Engineer: The target is the P pilus assembly protein, pilin FimA, from Pseudomonas.

Target sequence: MKTYLLPLVLMVAATLENASAETLNPGNLQIEGLVEGGTCNLVPGEYDRPVVLPPAKVSDFSGSESTGHRDFEINALCDSDITSVTFTFAGTQVPTDGARFANTGDAQGVGLWLYSRLGGVQRTIRADGGDSARTLSPSGGQAVLPLGAAYWKTGSVREGTLVSQATVEITYN

Starting minibinder sequence: QPPPPHKRHSFFIVAVLPFDGDGDDDDERAERLLPRLVYEAQLEMRRERERERERERERERERQ

This is the structural model for those sequences.
């Protein structure tokens, strides 16, 4: 019976006197980090390859200003803190038609028509900077801008190649 | 206050508008030309990405 009383006394002394803090090294540990806001990036496959329009014939412009339509999309993958993504397009206009992107290929009388397809509505993205921005909210971390491109008649059409360049700037917050 | 983050990308749209003829020659011309146009556009897209990376590095140096 004496062994039981010794444990009780030690347990009481241990509980009251051992409340002091651990003797850890009080060294000044500074942990510095930069917390940066999230980013958005284009899906890599979209800017590794050019958009290719269907071949078209000069006669396809009979009765239409446009032909050779190609639907495509630009996708941005965004971190979870991104609430808004803006796609702003730029390029070189047809000198006499600011709504069309210039052709640097050897076909004549054609430019590029670039348009968005948001809500199934074709809305021209102008090469002169007018109405050239589209803003989306990411869904599931993804902002998808539906687009289309086509040949557009700008004058007397002659066969050849069409090569057109556009730049997209992606801003987000 | 710093400007919003942004990224810039170039893309090319290429095509062949063959002459409106009756024969297969127009289709064959498109088949020959289009792969070369795609390749040339991919080369220029790579060059433009390199130029954009250099512009980004210069902007970063100016901020520091």

All structures and binding effects here are computed, not measured.

The first candidate is E48->Q, at a binder helix residue that only grazes target Q165. Does it gain or lose affinity?

Analyst: Neither; predicted affinity is about the same, so the start remains the parent sequence. Glutamine also just grazes target Q165, suggesting that the charge matters little here.

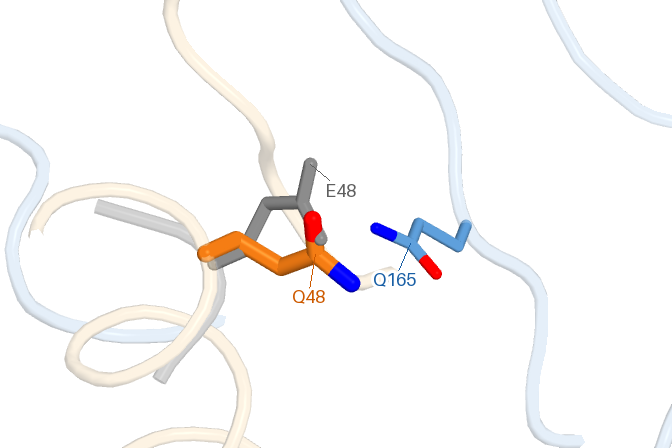
Binder E48->Q beside target Q165, with the old side chain gray, the new one orange and target residues blue. The close-ups each come from a single predicted structure, whose polar contacts are dashed; the text goes by what most predictions agree on, which may be fewer bonds.

Engineer: Binder I13 packs against target V51, L53, L112 and A149, V16's backbone hydrogen-bonds to target Y151, and L17 contacts target A56, K57, F61 and V110. How would I13->Y/V16->D/L17->Y change the interaction?

Analyst: It would greatly weaken predicted binding, and no reliable bound structure emerges. The tyrosines may crowd sites suited to aliphatic side chains, and aspartate is a poor strand former, but their effects cannot be separated.

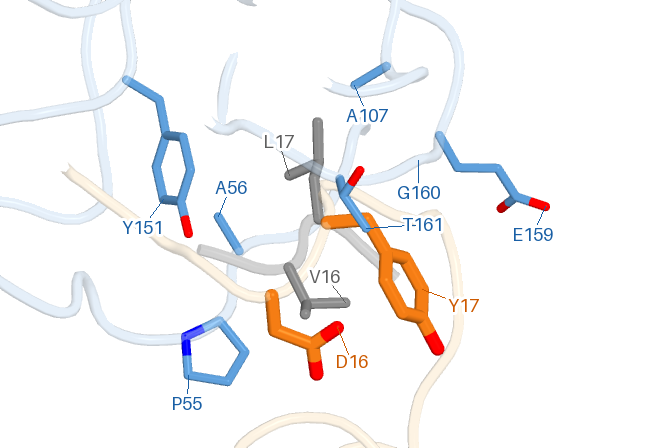
Binder L17->Y and V16->D near target A56, Y151, E159 and G160.

Engineer: Binder A15 sits against target L53 and Y151 and pairs backbones with target L162. Describe the predicted consequence of A15->Y.

Analyst: Decline. The binder can no longer be placed with confidence. The likely cause is too little room for a ring where alanine's methyl group fits.

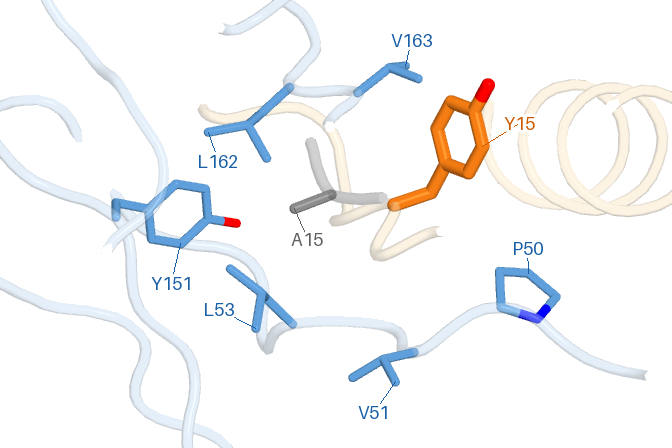
Binder A15->Y laid onto the parent sequence's pose, near target L53, Y151 and L162.

Engineer: Binder H6 touches target E169 and T171, F11 nestles among target F72, I74, F89, A166 and V168, and I13 lies by target V51 and L112. Characterise the binding outcome of H6->N/F11->Y/I13->S.

Analyst: Severely impaired binding is predicted, with no dependable pose. Plausibly, hydroxyl groups are costly to bury in two greasy sites, and serine leaves a cavity, though no substitution is tested alone.

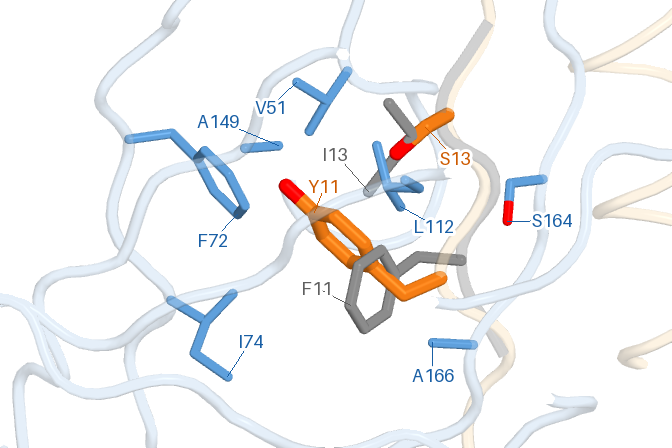
Binder F11->Y and I13->S among target V51, F72, I74 and L112.

Engineer: Binder R49, in the helix, rests on target Y47 and hydrogen-bonds to its backbone. What does R49->K do to affinity?

Analyst: It leaves predicted affinity about where it is. Lysine forms a salt bridge with target D48 instead, while binder R8 and M45 lose contact with target T167 and Y47 respectively. The trade appears even, and the parent sequence stays.

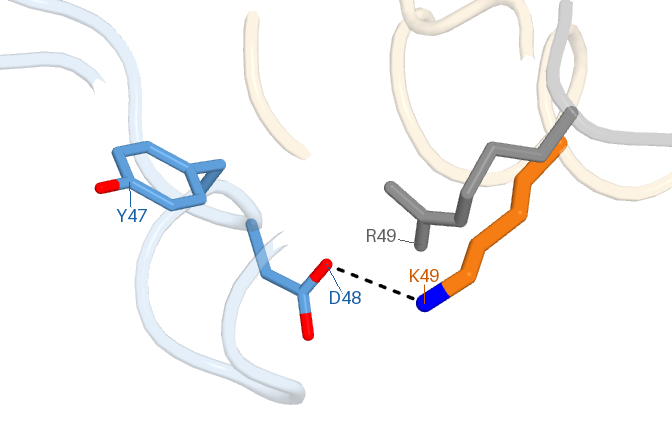
Binder R49->K beside target Y47 and D48.

Engineer: Binder K7, early in the strand, hydrogen-bonds to target N41 and pairs backbones with target I170. Tell me whether K7->I gains or loses affinity.

Analyst: It gains predicted affinity and becomes the parent sequence. Isoleucine keeps the backbone pairing and packs against target N41, L42 and I170. A branched, nonpolar side chain probably suits both the strand and this patch better than lysine. Contacts also shift elsewhere, with binder L17 exchanging target F61 for V58.

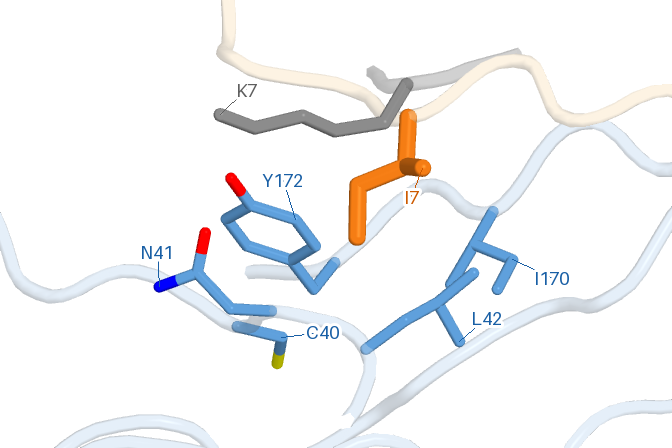
Binder K7->I near target N41, L42 and I170.

Engineer: Binder P5 touches target Y172, H9 lies against target L42 and Y47, and L17 contacts target A56, K57, V58, Y151 and E159. How would P5->W/H9->W/L17->Y change the interaction?

Analyst: It would weaken the modelled interaction. Binder W5 reaches target T171 and Y172, but W9 and Y17 make only glancing contact and lose their backbone bonds to target V168 and G160. Bulky rings may be lifting the strand away.

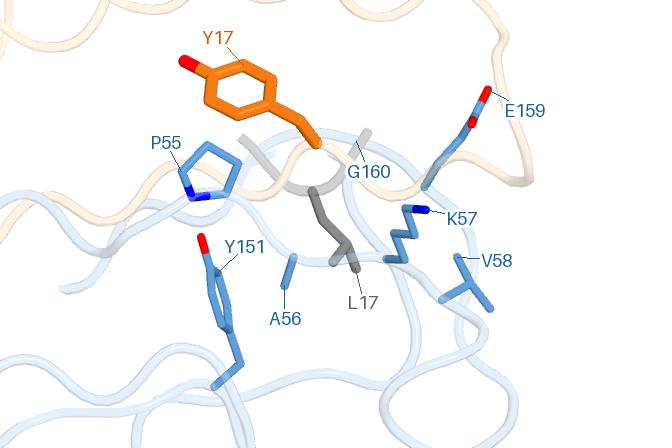
Binder L17->Y near target A56, V58, Y151 and G160.

Engineer: Binder P5 and L17 have those same contacts, while helix residue R29 now has no steady partner. What is the predicted consequence of P5->I/L17->Y/R29->Y?

Analyst: Decline. Binder I5 keeps target Y172, and Y29 brushes target G160. Binder Y17 packs widely, reaching target F61 and V157, and hydrogen-bonds to the backbone of target K57 and V58. These contacts do not explain the loss.

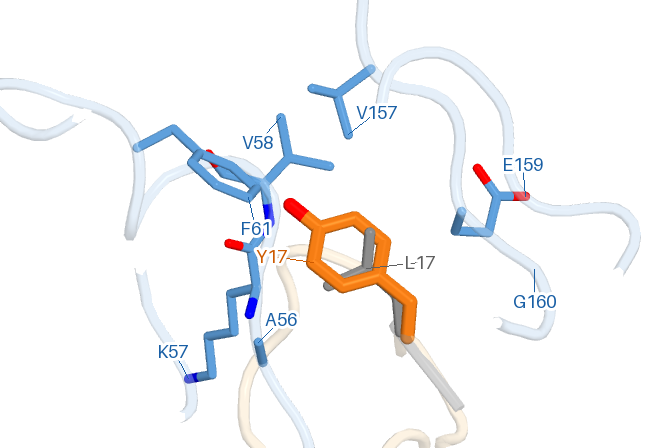
Binder L17->Y near target K57, V58, F61 and V157.

Engineer: Binder A15 faces target L53 and Y151, V16's backbone bonds to that tyrosine, and loop residue P18 skims target A56 to V58 and E159. Characterise the outcome of A15->W/V16->Y/P18->V.

Analyst: Greatly impaired binding is expected, and the binder's placement is uncertain. Crowding at binder position 15 would agree with A15->Y, although the other substitutions may contribute.

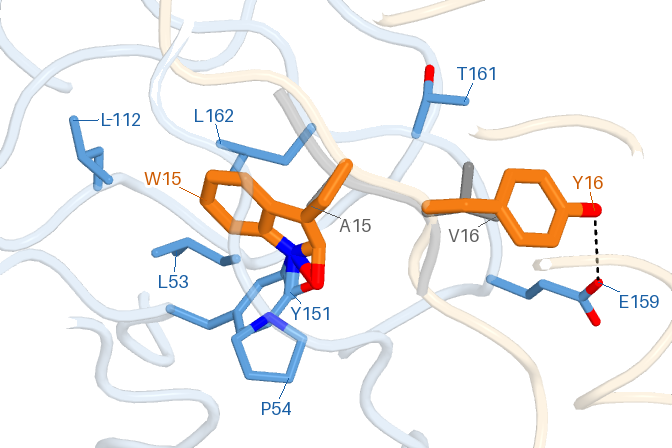
Binder A15->W and V16->Y near target L53, L112, Y151 and L162.

Engineer: Binder R8 touches target T167 and forms a salt bridge with target E169, I13 contacts target V51, L53 and L112, and V16 bonds to target Y151. What does R8->V/I13->Q/V16->F do to affinity?

Analyst: It reduces predicted affinity, and the pose shifts. Binder V8, Q13 and F16 pair with target I170, V51 and L162, previously the partners of binder positions 7, 12 and 15. The strand appears to slip by one residue, perhaps to keep polar glutamine out of a hydrophobic pocket.

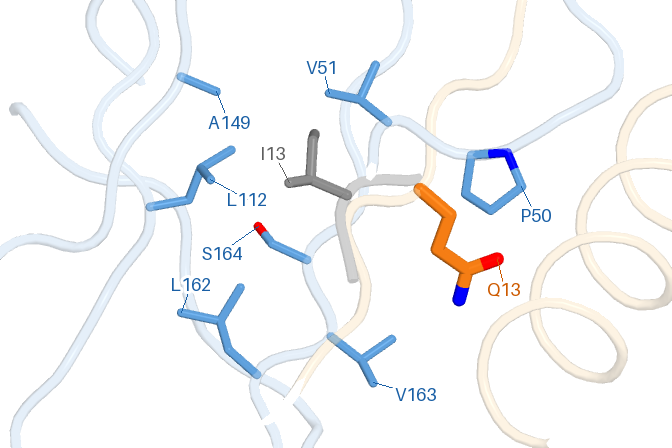
Binder I13->Q near target V51, L112, V163 and S164.

Engineer: Binder R8 has that salt bridge, while in the helix L37 rests on target T161 and E48 grazes target Q165. Does R8->F/L37->Y/E48->Q gain or lose affinity?

Analyst: It loses a great deal of predicted affinity, leaving no trustworthy pose. E48->Q is neutral alone in the starting sequence, so suspicion falls on removing the arginine or adding the rings.

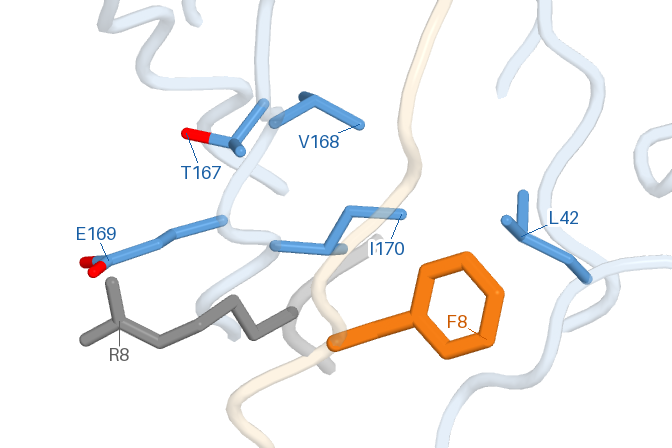
Binder R8->F near target T167, E169 and I170.

Engineer: Binder L17 lies between target A56 to V58 and Y151, P18 makes only light contact, and helix residue Q42 touches target R49 and P50. How would L17->I/P18->K/Q42->R change the interaction?

Analyst: It would strengthen predicted binding, and all three substitutions enter the parent sequence. Binder I17 reaches target F61 and V110. Binder K18 pairs backbones with target A56 and V58, and V16 gains a backbone bond to target A56. Binder R42 bonds to the backbone of target D48, though it sits near the like charge of target R49. Lysine has the backbone NH that proline lacks, which may extend the pairing, but no substitution can take sole credit.

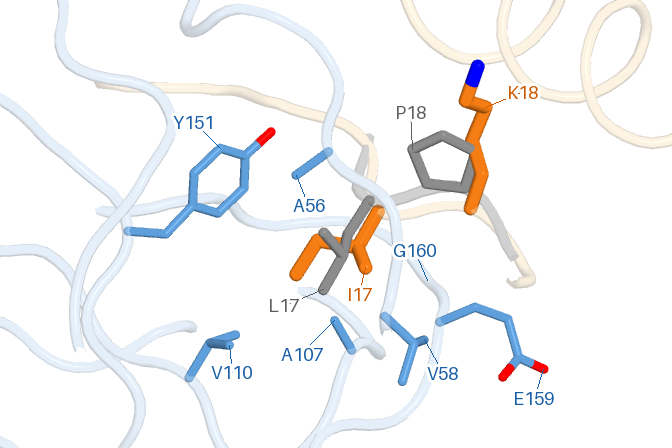
Binder L17->I and P18->K near target A56, V58, V110 and Y151.

Engineer: Binder H6 touches target E169, A15 contacts target L53 and Y151, and helix residue M45 lies on target D48 and R49. Give a verdict on the predicted consequence of H6->F/A15->G/M45->L.

Analyst: None. Binder F6 keeps target E169, and L45 adds target P50. Glycine holds the backbone bond to target L162 but gives up alanine's packing. Opposing effects could be cancelling, and the parent sequence stays.

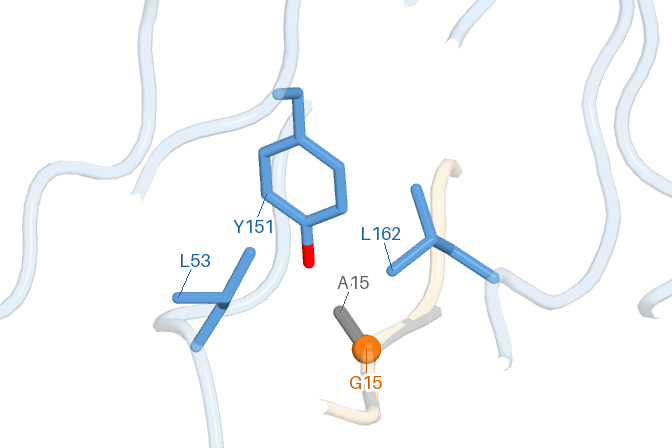
Binder A15->G beside target L53, Y151 and L162.

Engineer: Characterise the outcome of M45->L alone, again replacing the methionine on target D48 and R49.

Analyst: Impaired binding is predicted. Leucine touches the same target residues, so the local contacts offer no explanation. Binder R8 and H9 lose some packing, but they also do so in the preceding neutral candidate. The effect seems to depend on the accompanying substitutions.

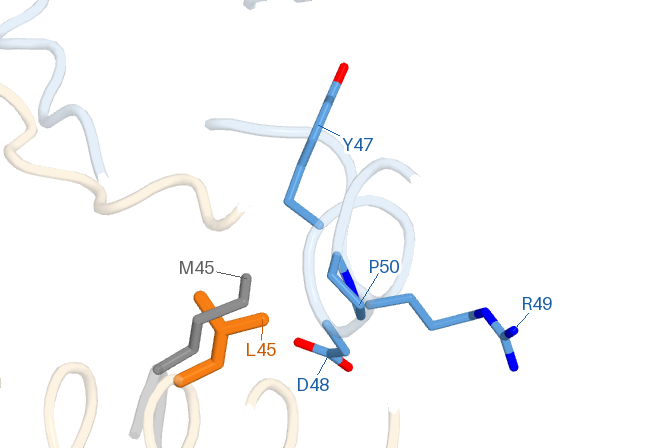
Binder M45->L near target Y47, D48, R49 and P50.

Engineer: Binder H9 packs against target L42, Y47 and V168 and hydrogen-bonds to that tyrosine's backbone. What does H9->F do to affinity?

Analyst: It leaves computed affinity essentially alone and is not carried forward. Phenylalanine keeps the packing and adds target I74, which may offset the lost side-chain hydrogen bond.

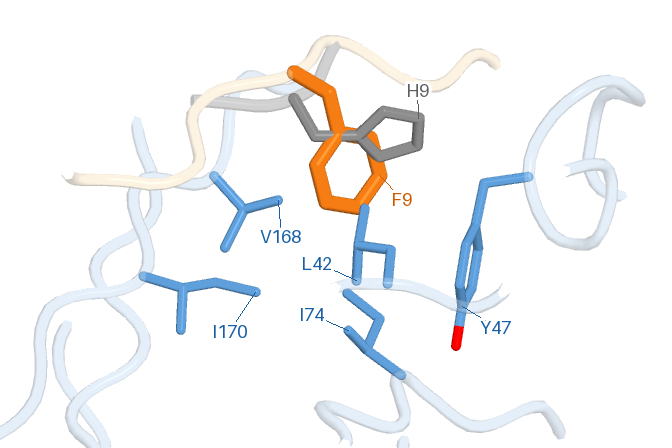
Binder H9->F among target L42, Y47, I74 and V168.

Engineer: Binder V16 and K18 make backbone bonds around target A56, and helix residue V38 rests on target P50. Does V16->W/K18->F/V38->S gain or lose affinity?

Analyst: It loses predicted affinity sharply, with no credible bound arrangement. The large rings may disturb the end of the strand, or serine may remove nonpolar support from the helix; the cause is unresolved.

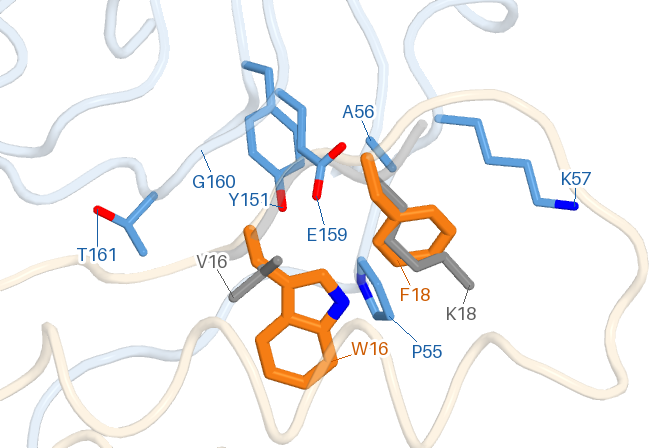
Binder K18->F and V16->W near target P55, A56, K57 and Y151.

Engineer: Binder P5 touches target Y172, S10 hydrogen-bonds to target T167, and F11 sits among target F72, F89, A166 and V168. How would P5->N/S10->M/F11->M change the interaction?

Analyst: It likely wouldn't change it, by prediction, so the parent sequence stays. Binder N5 gains a backbone bond to target Y172, while M10 loses serine's bond and only skims the surface. Binder M11 still contacts target F72, F89 and V168, suggesting that a flexible hydrophobic chain can stand in for the ring.

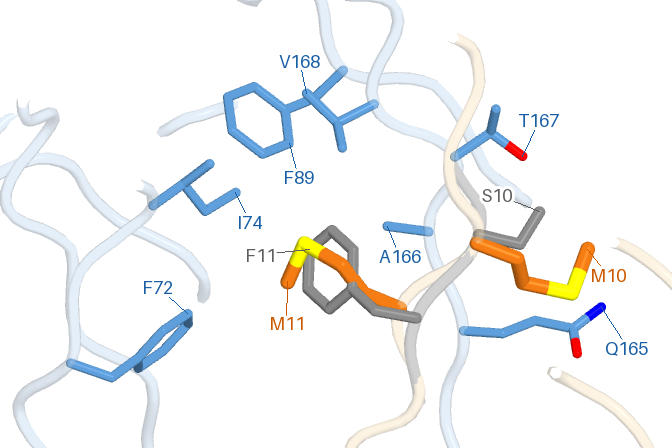
Binder F11->M and S10->M near target F72, F89, T167 and V168.

Engineer: Binder H6 touches target E169, S10 bonds to target T167, and helix residue E44 has no steady target contact. What is the predicted consequence of H6->F/S10->M/E44->A?

Analyst: Improvement. This becomes the parent sequence. Binder F6 lies across target E169 and T171, M10 packs against target Q165, and A44 still has no steady partner. Surface packing may help, as may alanine's preference for helices. However, H6->F and S10->M each also appear in neutral candidates, so the gain belongs to the combination.

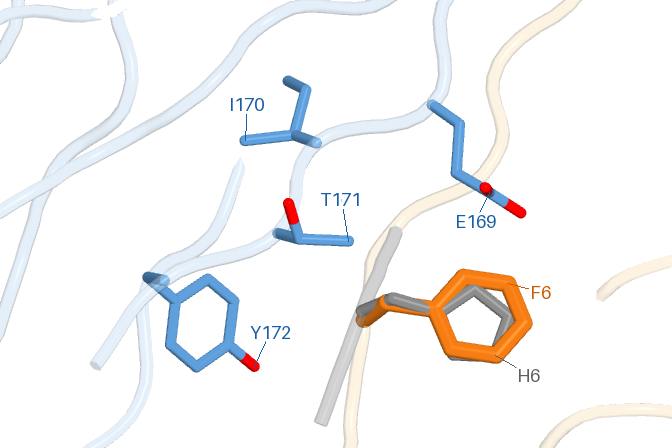
Binder H6->F near target E169, I170, T171 and Y172.

Engineer: Which design is best overall?

Analyst: That candidate, carrying H6->F/K7->I/S10->M/L17->I/P18->K/Q42->R/E44->A. It is predicted to bind far better than the start, with a confidently modelled interface.

Final sequence: QPPPPFIRHMFFIVAVIKFDGDGDDDDERAERLLPRLVYEARLAMRRERERERERERERERERQ

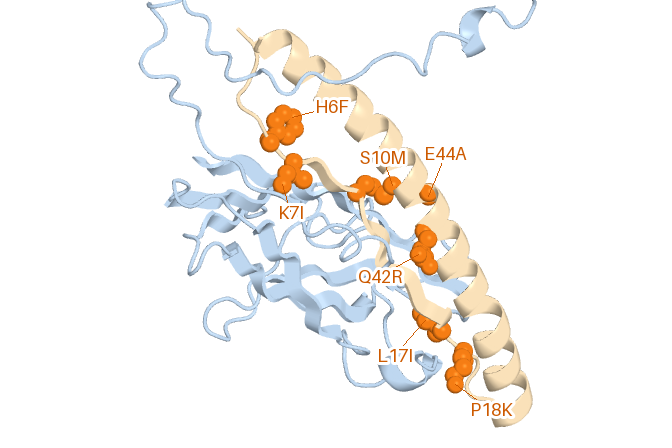
The whole final complex, with the target pale blue, the binder pale orange and side chains that differ from the start as orange spheres.

Engineer: What does this target want from a binder?

Analyst: The predictions favor a strand, binder positions 7 to 17, whose backbone pairs with the target between G160 and I170 on one side and at V51, L53 and A56 on the other. A non-proline residue at binder position 18 may prolong that pairing.

Alternating binder side chains carry much of the interface. The predictions favor isoleucine at 7, against target L42 and I170, and accept histidine or phenylalanine at 9. Position 11 suits phenylalanine, or apparently methionine, against target F72 and F89. Position 13 suits isoleucine near target L112, 15 suits a small residue beside target Y151, and 17 suits an aliphatic chain facing target F61 and V110. Binder F6 and M10 add surface packing, while the helix covers target D48 to V52, with methionine the safer choice at binder position 45.

The clearest predicted liability in the strand is a large ring at 15. Candidates with polar residues at 13, tyrosine at 17, or replacements for binder R8 or V16 also fare worse, though always alongside other substitutions. Overall, the predictions favor side chains that fit their sites and keep the backbone in register over added bulk.